A binder at this site on an EthD domain-containing protein from Alphaproteobacteria faces mixed chemistry: exposed leucines and glycines lie beside polar side chains and charges of both signs. The design considered here is a 74-residue minibinder. All structures and outcomes are computed, so variants are ranked by their predicted interfaces and not by measured affinities.

Target sequence: MLKKDIGPVTVMGFARYRIKGGVDAAEFVAAARVWQQEFLAAQPGIAMHCLLGNLKGEFADAILAIDPEAFGAMAQAHARAPSSAALMEMLDPDSIRLTQNLLLGGPKQLPDEFSCVEFGTFNPKDMATFSEDKMMDASDRIENAYLPRFGEAKSHFMGRVDETTYSEIAFVETSGAAREICNGYLNDADCLPLLEMFDPQTVDLDFWHVLA

Starting binder sequence: VIEISDDMSAEGVLRRIAAYFGFDDFTDEFVRAAAADTTDEELERLIRLARRGDKAVPDLILFIVFLPPEERSR

Structure prediction before any mutation:
């Protein structure tokens, strides 16, 4: 994991993908660690990166940046770097999905003491009654009344992906705890206001395990 | 307490652990890869940790597929 003493952050880049058939997962993780320490570590305004895996056999990169300009500059430098080209050759290009999240509710402190990133995207059920302010009020209720019951819950962010797509990002000590906390949303009065805002058919949520 | 019998296959054990911890995002492909790559010692460790409800168990299962054996115990 890359974590710098810079911040606060306002953007999370999230790239998910599969590696090519015949590529060894452990070799890919080793190459990604070199890229993290040699390329990303040198990029101004990139505060944090973790390499992630899920139980579907997918990989992801979660990148926290101080602002959109720092993230964009990193992305341009990545496109030109020889070490990035070597890493990209290991990826199935048709599997690559990129999401940029503007973190809502002001700049965020870096998460700490976690091994799981829960990342979910969703669309509002009814755009006529939806607002970001209402969503953030519902999120604050979860953060103040529900999440403090779990010592394993470390950080919780809401993000905007585009005009109709929002994200919830949780940093949890373990993936077992993350799954327990997430499942508890369905039956807790302090979580229902947020859940009722979103179309359940649009929910795309995974539990991502820190590999590096 | 999770119930795991001594005559269950590695795949059967991993699926029982998945059901107990409530994670249903396993693909059949991933479960088979983990079952094929797990050692008897790792499976016994997973069973012990699962029986005591250790919340890191899903992370440890994932590490079987993604990490070399020397790194899976972290």
């Amino acid at each position: 994991m890359l974590k710098k003493d810079i911040g606060p952050v306002t953007v999370m880049g999230f790239a998910r993908y599969r590696i090519k058939g015949g590529v060894d997962a452990a070799e890919f993780v080793a190459a990604a660690r070199v890229w993290q320490q040699e390329f990303l570590a040198a990029q101004p305004g990139i505060a944090m990166h973790c390499l992630l895996g899920n139980l579907k056999g997918e990989f992801a990169d979660a990148i926290l940046a101080i602002d959109p300009e720092a993230f964009g500059a990193m992305a341009q430098a990545h496109a030109r770097a020889p070490s990035s080209a070597a890493l990209m050759e290991m990826l199935d290009p048709d599997s690559i999905r990129l999401t940029q999240n503007l973190l809502l509710g002001g700049p965020k402190q870096l998460p700490d003491e976690f091994s799981c990133v829960e990342f979910g995207t969703f669309n509002p059920k009814d755009m006529a009654t939806f607002s970001e302010d209402k969503m953030m009020d519902a999120s604050d209720r979860i953060e103040n009344a529900y999440l403090p019951r779990f010592g394993e819950a470390k950080s919780h962010f809401m993000g905007r992906v585009d005009e109709t797509t929002y994200s919830e990002i949780a940093f949890v000590e373990t993936s077992g705890a993350a799954r327990e906390i997430c499942n508890g949303y369905l039956n807790d009065a302090d979580c229902l206001p947020l859940l009722e805002m979103f179309d359940p058919q649009t929910v795309d949520l995974d539990f991502w395990h820190v590999l590096a | 307490v999770i119930e795991i019998s001594d005559d269950m296959s590695a795949e059967g054990v991993l699926r029982r652990i998945a059901a107990y911890f409530g994670f249903d995002d396993f693909t059949d492909e991933f479960v088979r890869a983990a079952a094929a790559d797990t050692t008897d010692e790792e499976l016994e460790r997973l069973i012990r940790l699962a029986r005591r409800g250790d919340k890191a168990v899903p992370d440890l299962i994932l590490f079987i597929v993604f990490l070399p054996p020397e790194e899976r115990s972290r």

Each variant carries one edit to the template, the best design so far, which is initially the starting sequence. Edited residues always belong to the binder.

F66A removes a ring in binder helix 4 that rests against target G53, G57, F59 and L211. The variant scores below the template. Its binding pose is uncertain, but a methyl group probably cannot cover the surface that the ring spans.

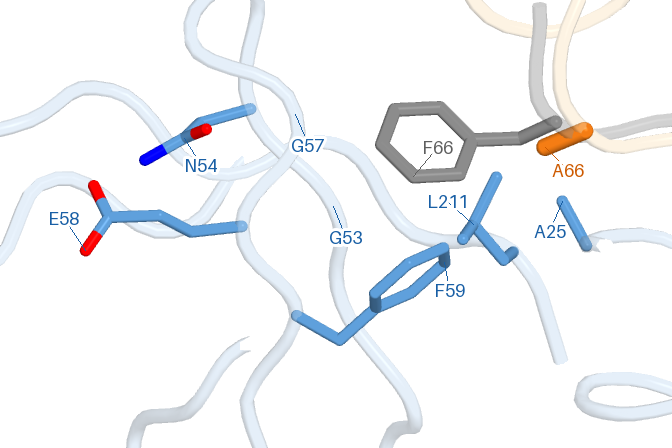
F66A near target G53, G57, F59 and L211, with the old side chain in gray, the new one in orange and target residues in blue. Throughout, dashed lines are the polar contacts of just the one model drawn; some don't hold up in repeat predictions, and the text doesn't count them.

D25E lengthens a loop aspartate that touches target L55 and forms a salt bridge with target R179. Predicted affinity is essentially unchanged, and the template keeps aspartate. Glutamate preserves both contacts and also reaches target K56, suggesting that either acid can serve here.

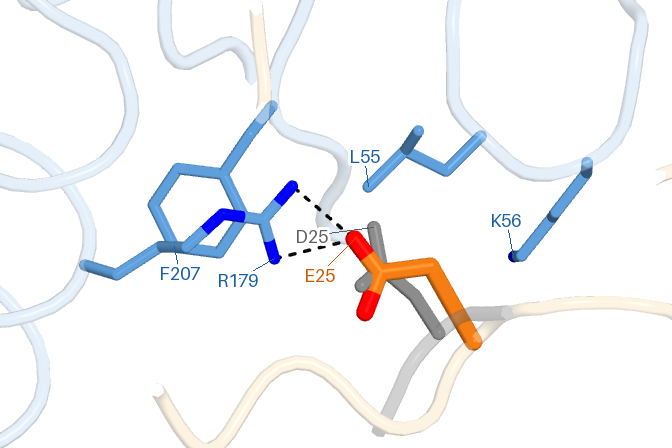
D25E beside target L55, K56 and R179.

D25P replaces the same partner of target L55 and R179 with proline. The variant is predicted to bind far more weakly and cannot be placed reliably on the target. Loss of the salt bridge is a likely cause, and proline may also distort the loop.

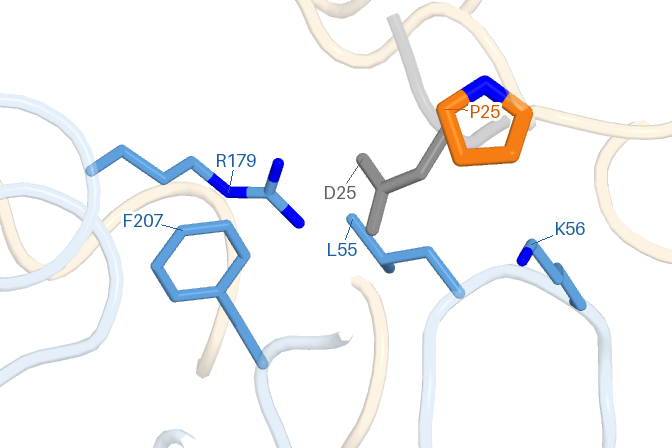
D25P with target L55, K56 and R179.

F66L exchanges the ring lying on target G53, G57, F59 and L211 for a branched aliphatic group. Predicted affinity is lower. No dependable model of the complex emerges, but the result suggests that hydrophobicity alone does not replace a broad, flat ring.

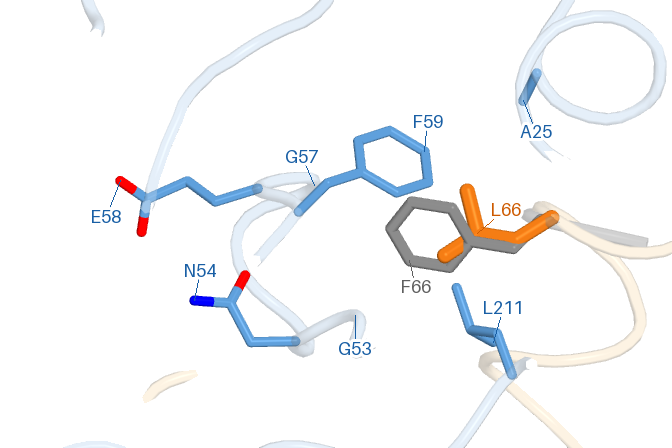
F66L near target G53, G57, F59 and L211.

F23M puts methionine in place of a loop phenylalanine that contacts target L55 and R179. This variant scores far above the template and replaces it. Methionine touches the same residues, while binder T27 gains a main-chain hydrogen bond with target L55, and binder L67 meets target V29 and L211. The flexible side chain may let the binder settle more closely than the rigid ring allows.

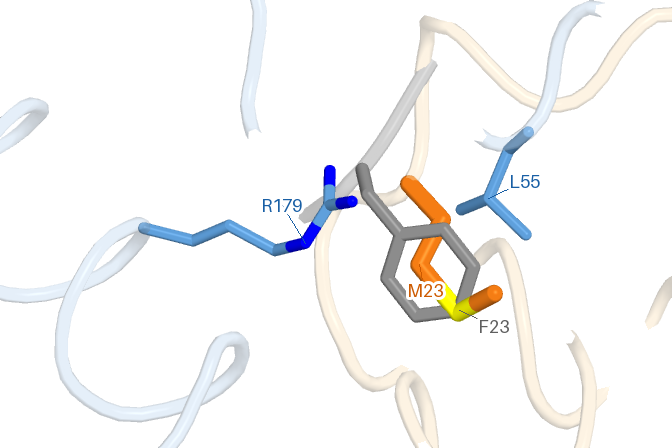
F23M alongside target L55 and R179.

P68V alters a loop proline that sits against target A26. Predicted affinity is much lower than that of the F23M template. Valine only grazes that alanine, and target L211 loses both its contact with binder L67 and a backbone hydrogen bond from binder R74. Proline's restricted backbone probably helps position this end of the binder.

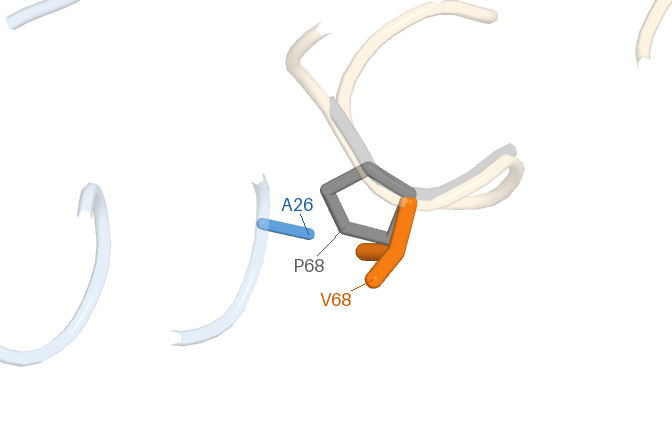
P68V next to target A26.

L67K introduces a charge where leucine touches target V29 and L211. The variant scores far below the template. Lysine finds no lasting partner, binder L62 leaves target G53 and L211, and binder T27 loses its main-chain hydrogen bond. A charged group seems poorly suited to this nonpolar patch, and a new contact between binder F63 and target H209 does not compensate.

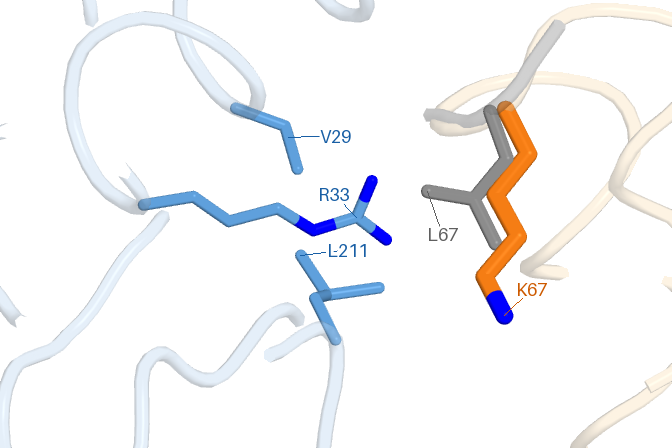
L67K with target V29, R33 and L211.

D59A removes a helix 4 carboxylate that hydrogen-bonds to target S175 and H209. The variant scores about level with the template and is not carried forward. Alanine lies against target H209, while binder P58 shifts from target G176 to S175. The lost hydrogen bonds may contribute little overall, since burying a carboxylate also costs favorable interactions with water.

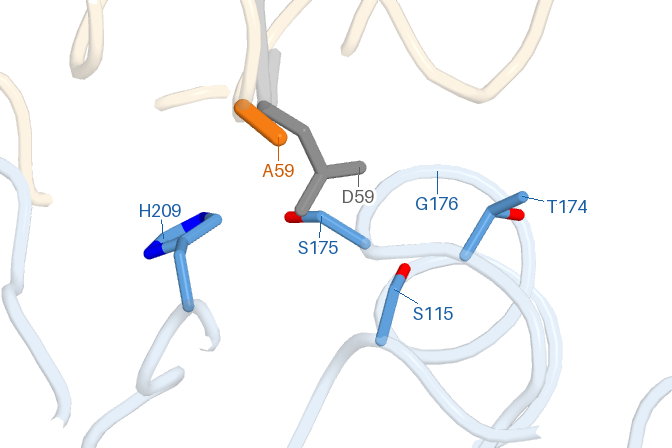
D59A near target S175, G176 and H209.

A56L enlarges a helix 4 alanine that only brushes target T174. The variant is predicted to bind more weakly. Leucine makes fuller contact with that threonine, but binder L62 separates from target L211, so the extra bulk may nudge the helix out of position.

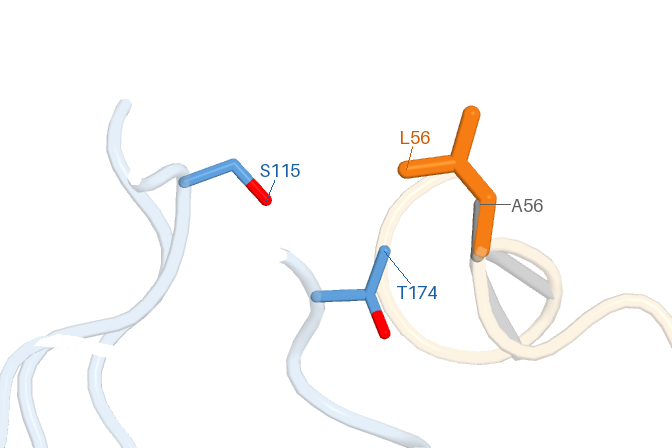
A56L beside target S115 and T174.

E71I substitutes isoleucine for the loop glutamate that forms a salt bridge with target R33. Predicted affinity is far lower. Isoleucine makes no consistent contact, and binder R74 loses its hydrogen bond to the backbone of target L211. The simplest explanation is that the target arginine has lost its countercharge.

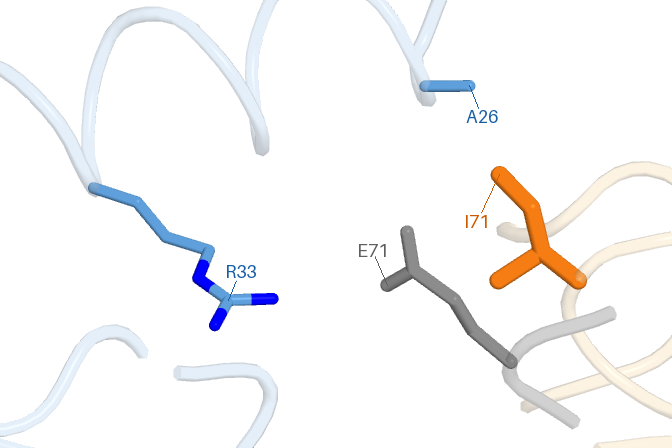
E71I with target A26 and R33.

D25T places a neutral, branched residue where aspartate meets target L55 and R179. The variant scores far below the template, and its pose is unresolved. Together with the glutamate and proline variants, this points to negative charge as the important property, which a hydroxyl cannot supply.

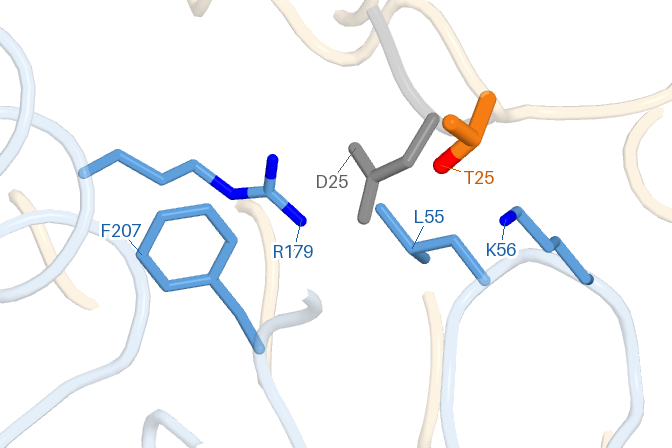
D25T near target L55, K56 and R179.

F63Q trades a helix 4 ring resting on target L211 for a polar amide. The variant is predicted to bind more tightly, and the template becomes F23M/F63Q. Glutamine lies against target H209 and hydrogen-bonds to it. This pairing appears to outweigh the contacts that target L211 loses with the ring and with binder L62 and R74.

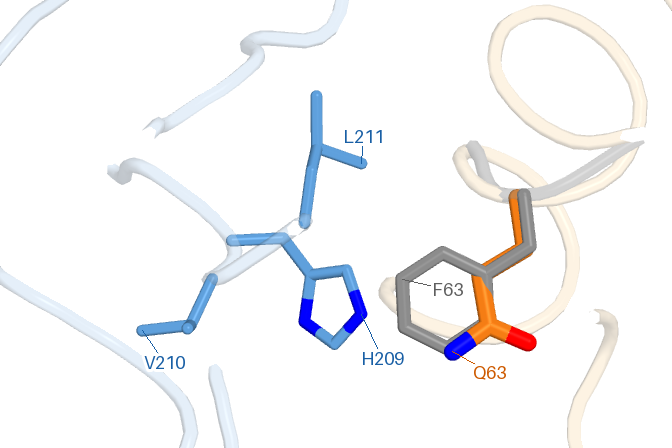
F63Q alongside target H209, V210 and L211.

D59E adds a methylene to the aspartate that hydrogen-bonds to target S175 and H209. Predicted affinity is much lower. Glutamate keeps a bond to the backbone of target S175 and reaches target S115, but neither it nor binder Q63 now hydrogen-bonds to target H209. Since alanine is tolerated in the earlier template, the likely problem is a longer side chain disturbing its neighbors.

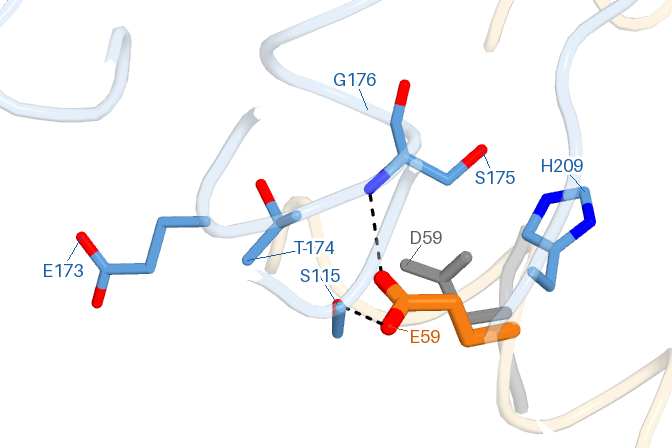
D59E with target S115, S175 and H209.

F66I sets isoleucine in place of the ring, which in this template covers target G53, G57, E58, F59 and L211. The variant scores below the template. Isoleucine misses target G57 and E58, and binder T27 and F30 lose their contacts with target L55. The smaller side chain apparently cannot span the whole patch.

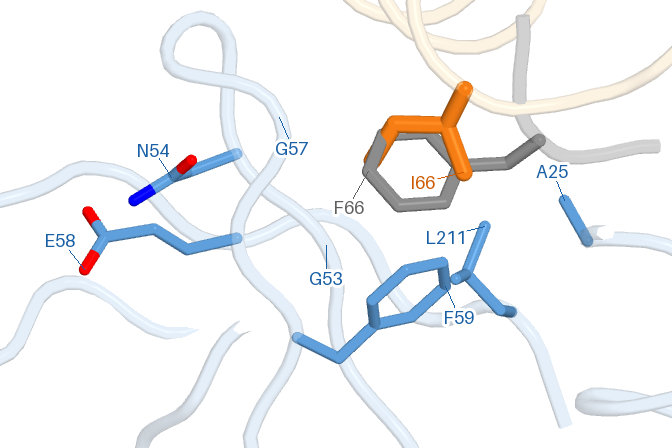
F66I near target G53, G57, E58, F59 and L211.

F26M converts a loop phenylalanine touching target L55 to methionine. Predicted affinity is higher, and the edit joins the template. Methionine touches the same leucine and nothing changes elsewhere, so the contacts do not explain the gain.

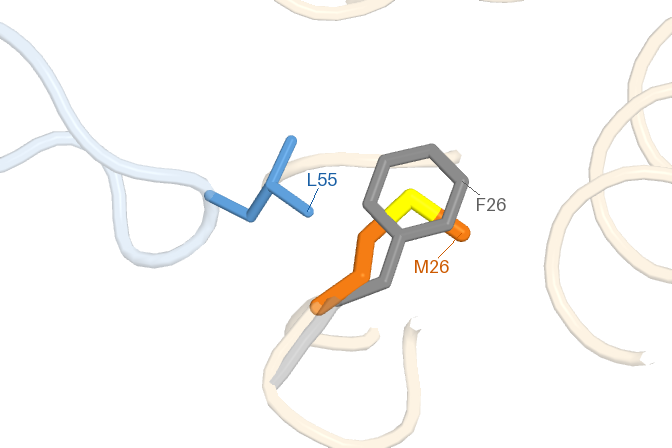
F26M next to target L55.

F66S gives a small polar side chain to the position that covers target G53, G57, E58, F59 and L211. The variant is predicted to bind more weakly. Of those partners, serine retains only L211. Binder D59 and L62 pick up target T174 and L211, respectively, but this apparently does not make up for the ring.

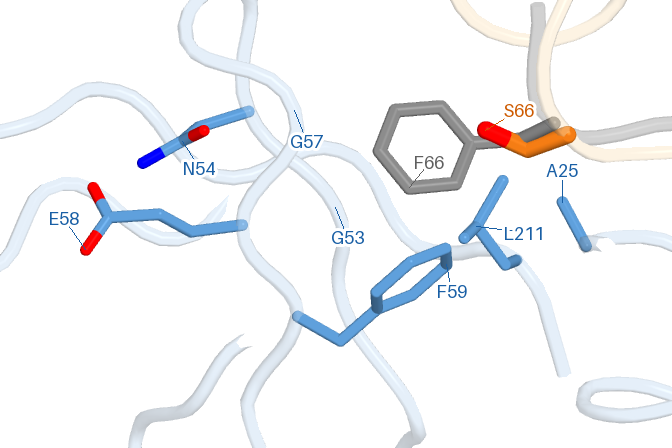
F66S with target G53, G57, E58, F59 and L211.

The best design overall is F23M/F26M/F63Q, which scores far above the starting binder and has a confidently predicted interface.

Final binder sequence: VIEISDDMSAEGVLRRIAAYFGMDDMTDEFVRAAAADTTDEELERLIRLARRGDKAVPDLILQIVFLPPEERSR

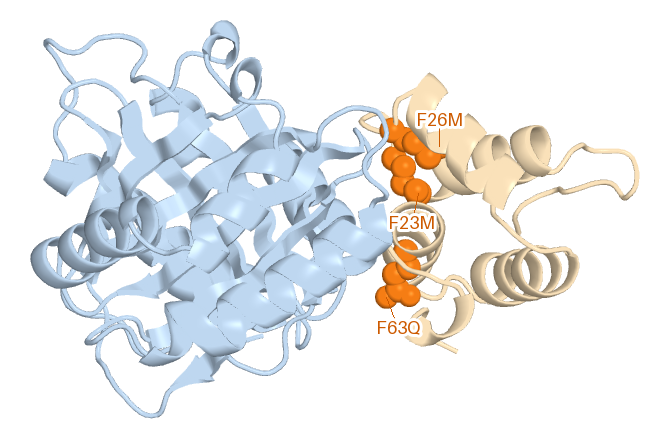
The final complex, with the target in pale blue, the binder in pale orange and the side chains of F23M/F26M/F63Q as orange spheres.

The predictions favor a binder that surrounds target L55 with nonpolar side chains, here M23, M26, F30 and L62. Methionine is preferred to phenylalanine at binder positions 23 and 26. At binder position 66, facing the glycine-containing patch beside target F59 and L211, phenylalanine outranks alanine, leucine, isoleucine and serine. Nearby, the models favor a nonpolar leucine at binder position 67, against target V29 and L211, followed by proline at 68.

The favored polar contacts are an acid at binder position 25 for target R179, glutamate at 71 for target R33, and glutamine at 63 for target H209. Binder K55 also pairs with target E152 and E180, although no variant tests it. Short side chains do best at binder positions 56 and 59: alanine at the former and aspartate at the latter, where alanine also serves, at least alongside binder F63. The predictions argue against neutralizing the salt-bridging acids, placing lysine on the nonpolar patch, giving up the ring at 66, or adding bulk opposite target T174 and S175.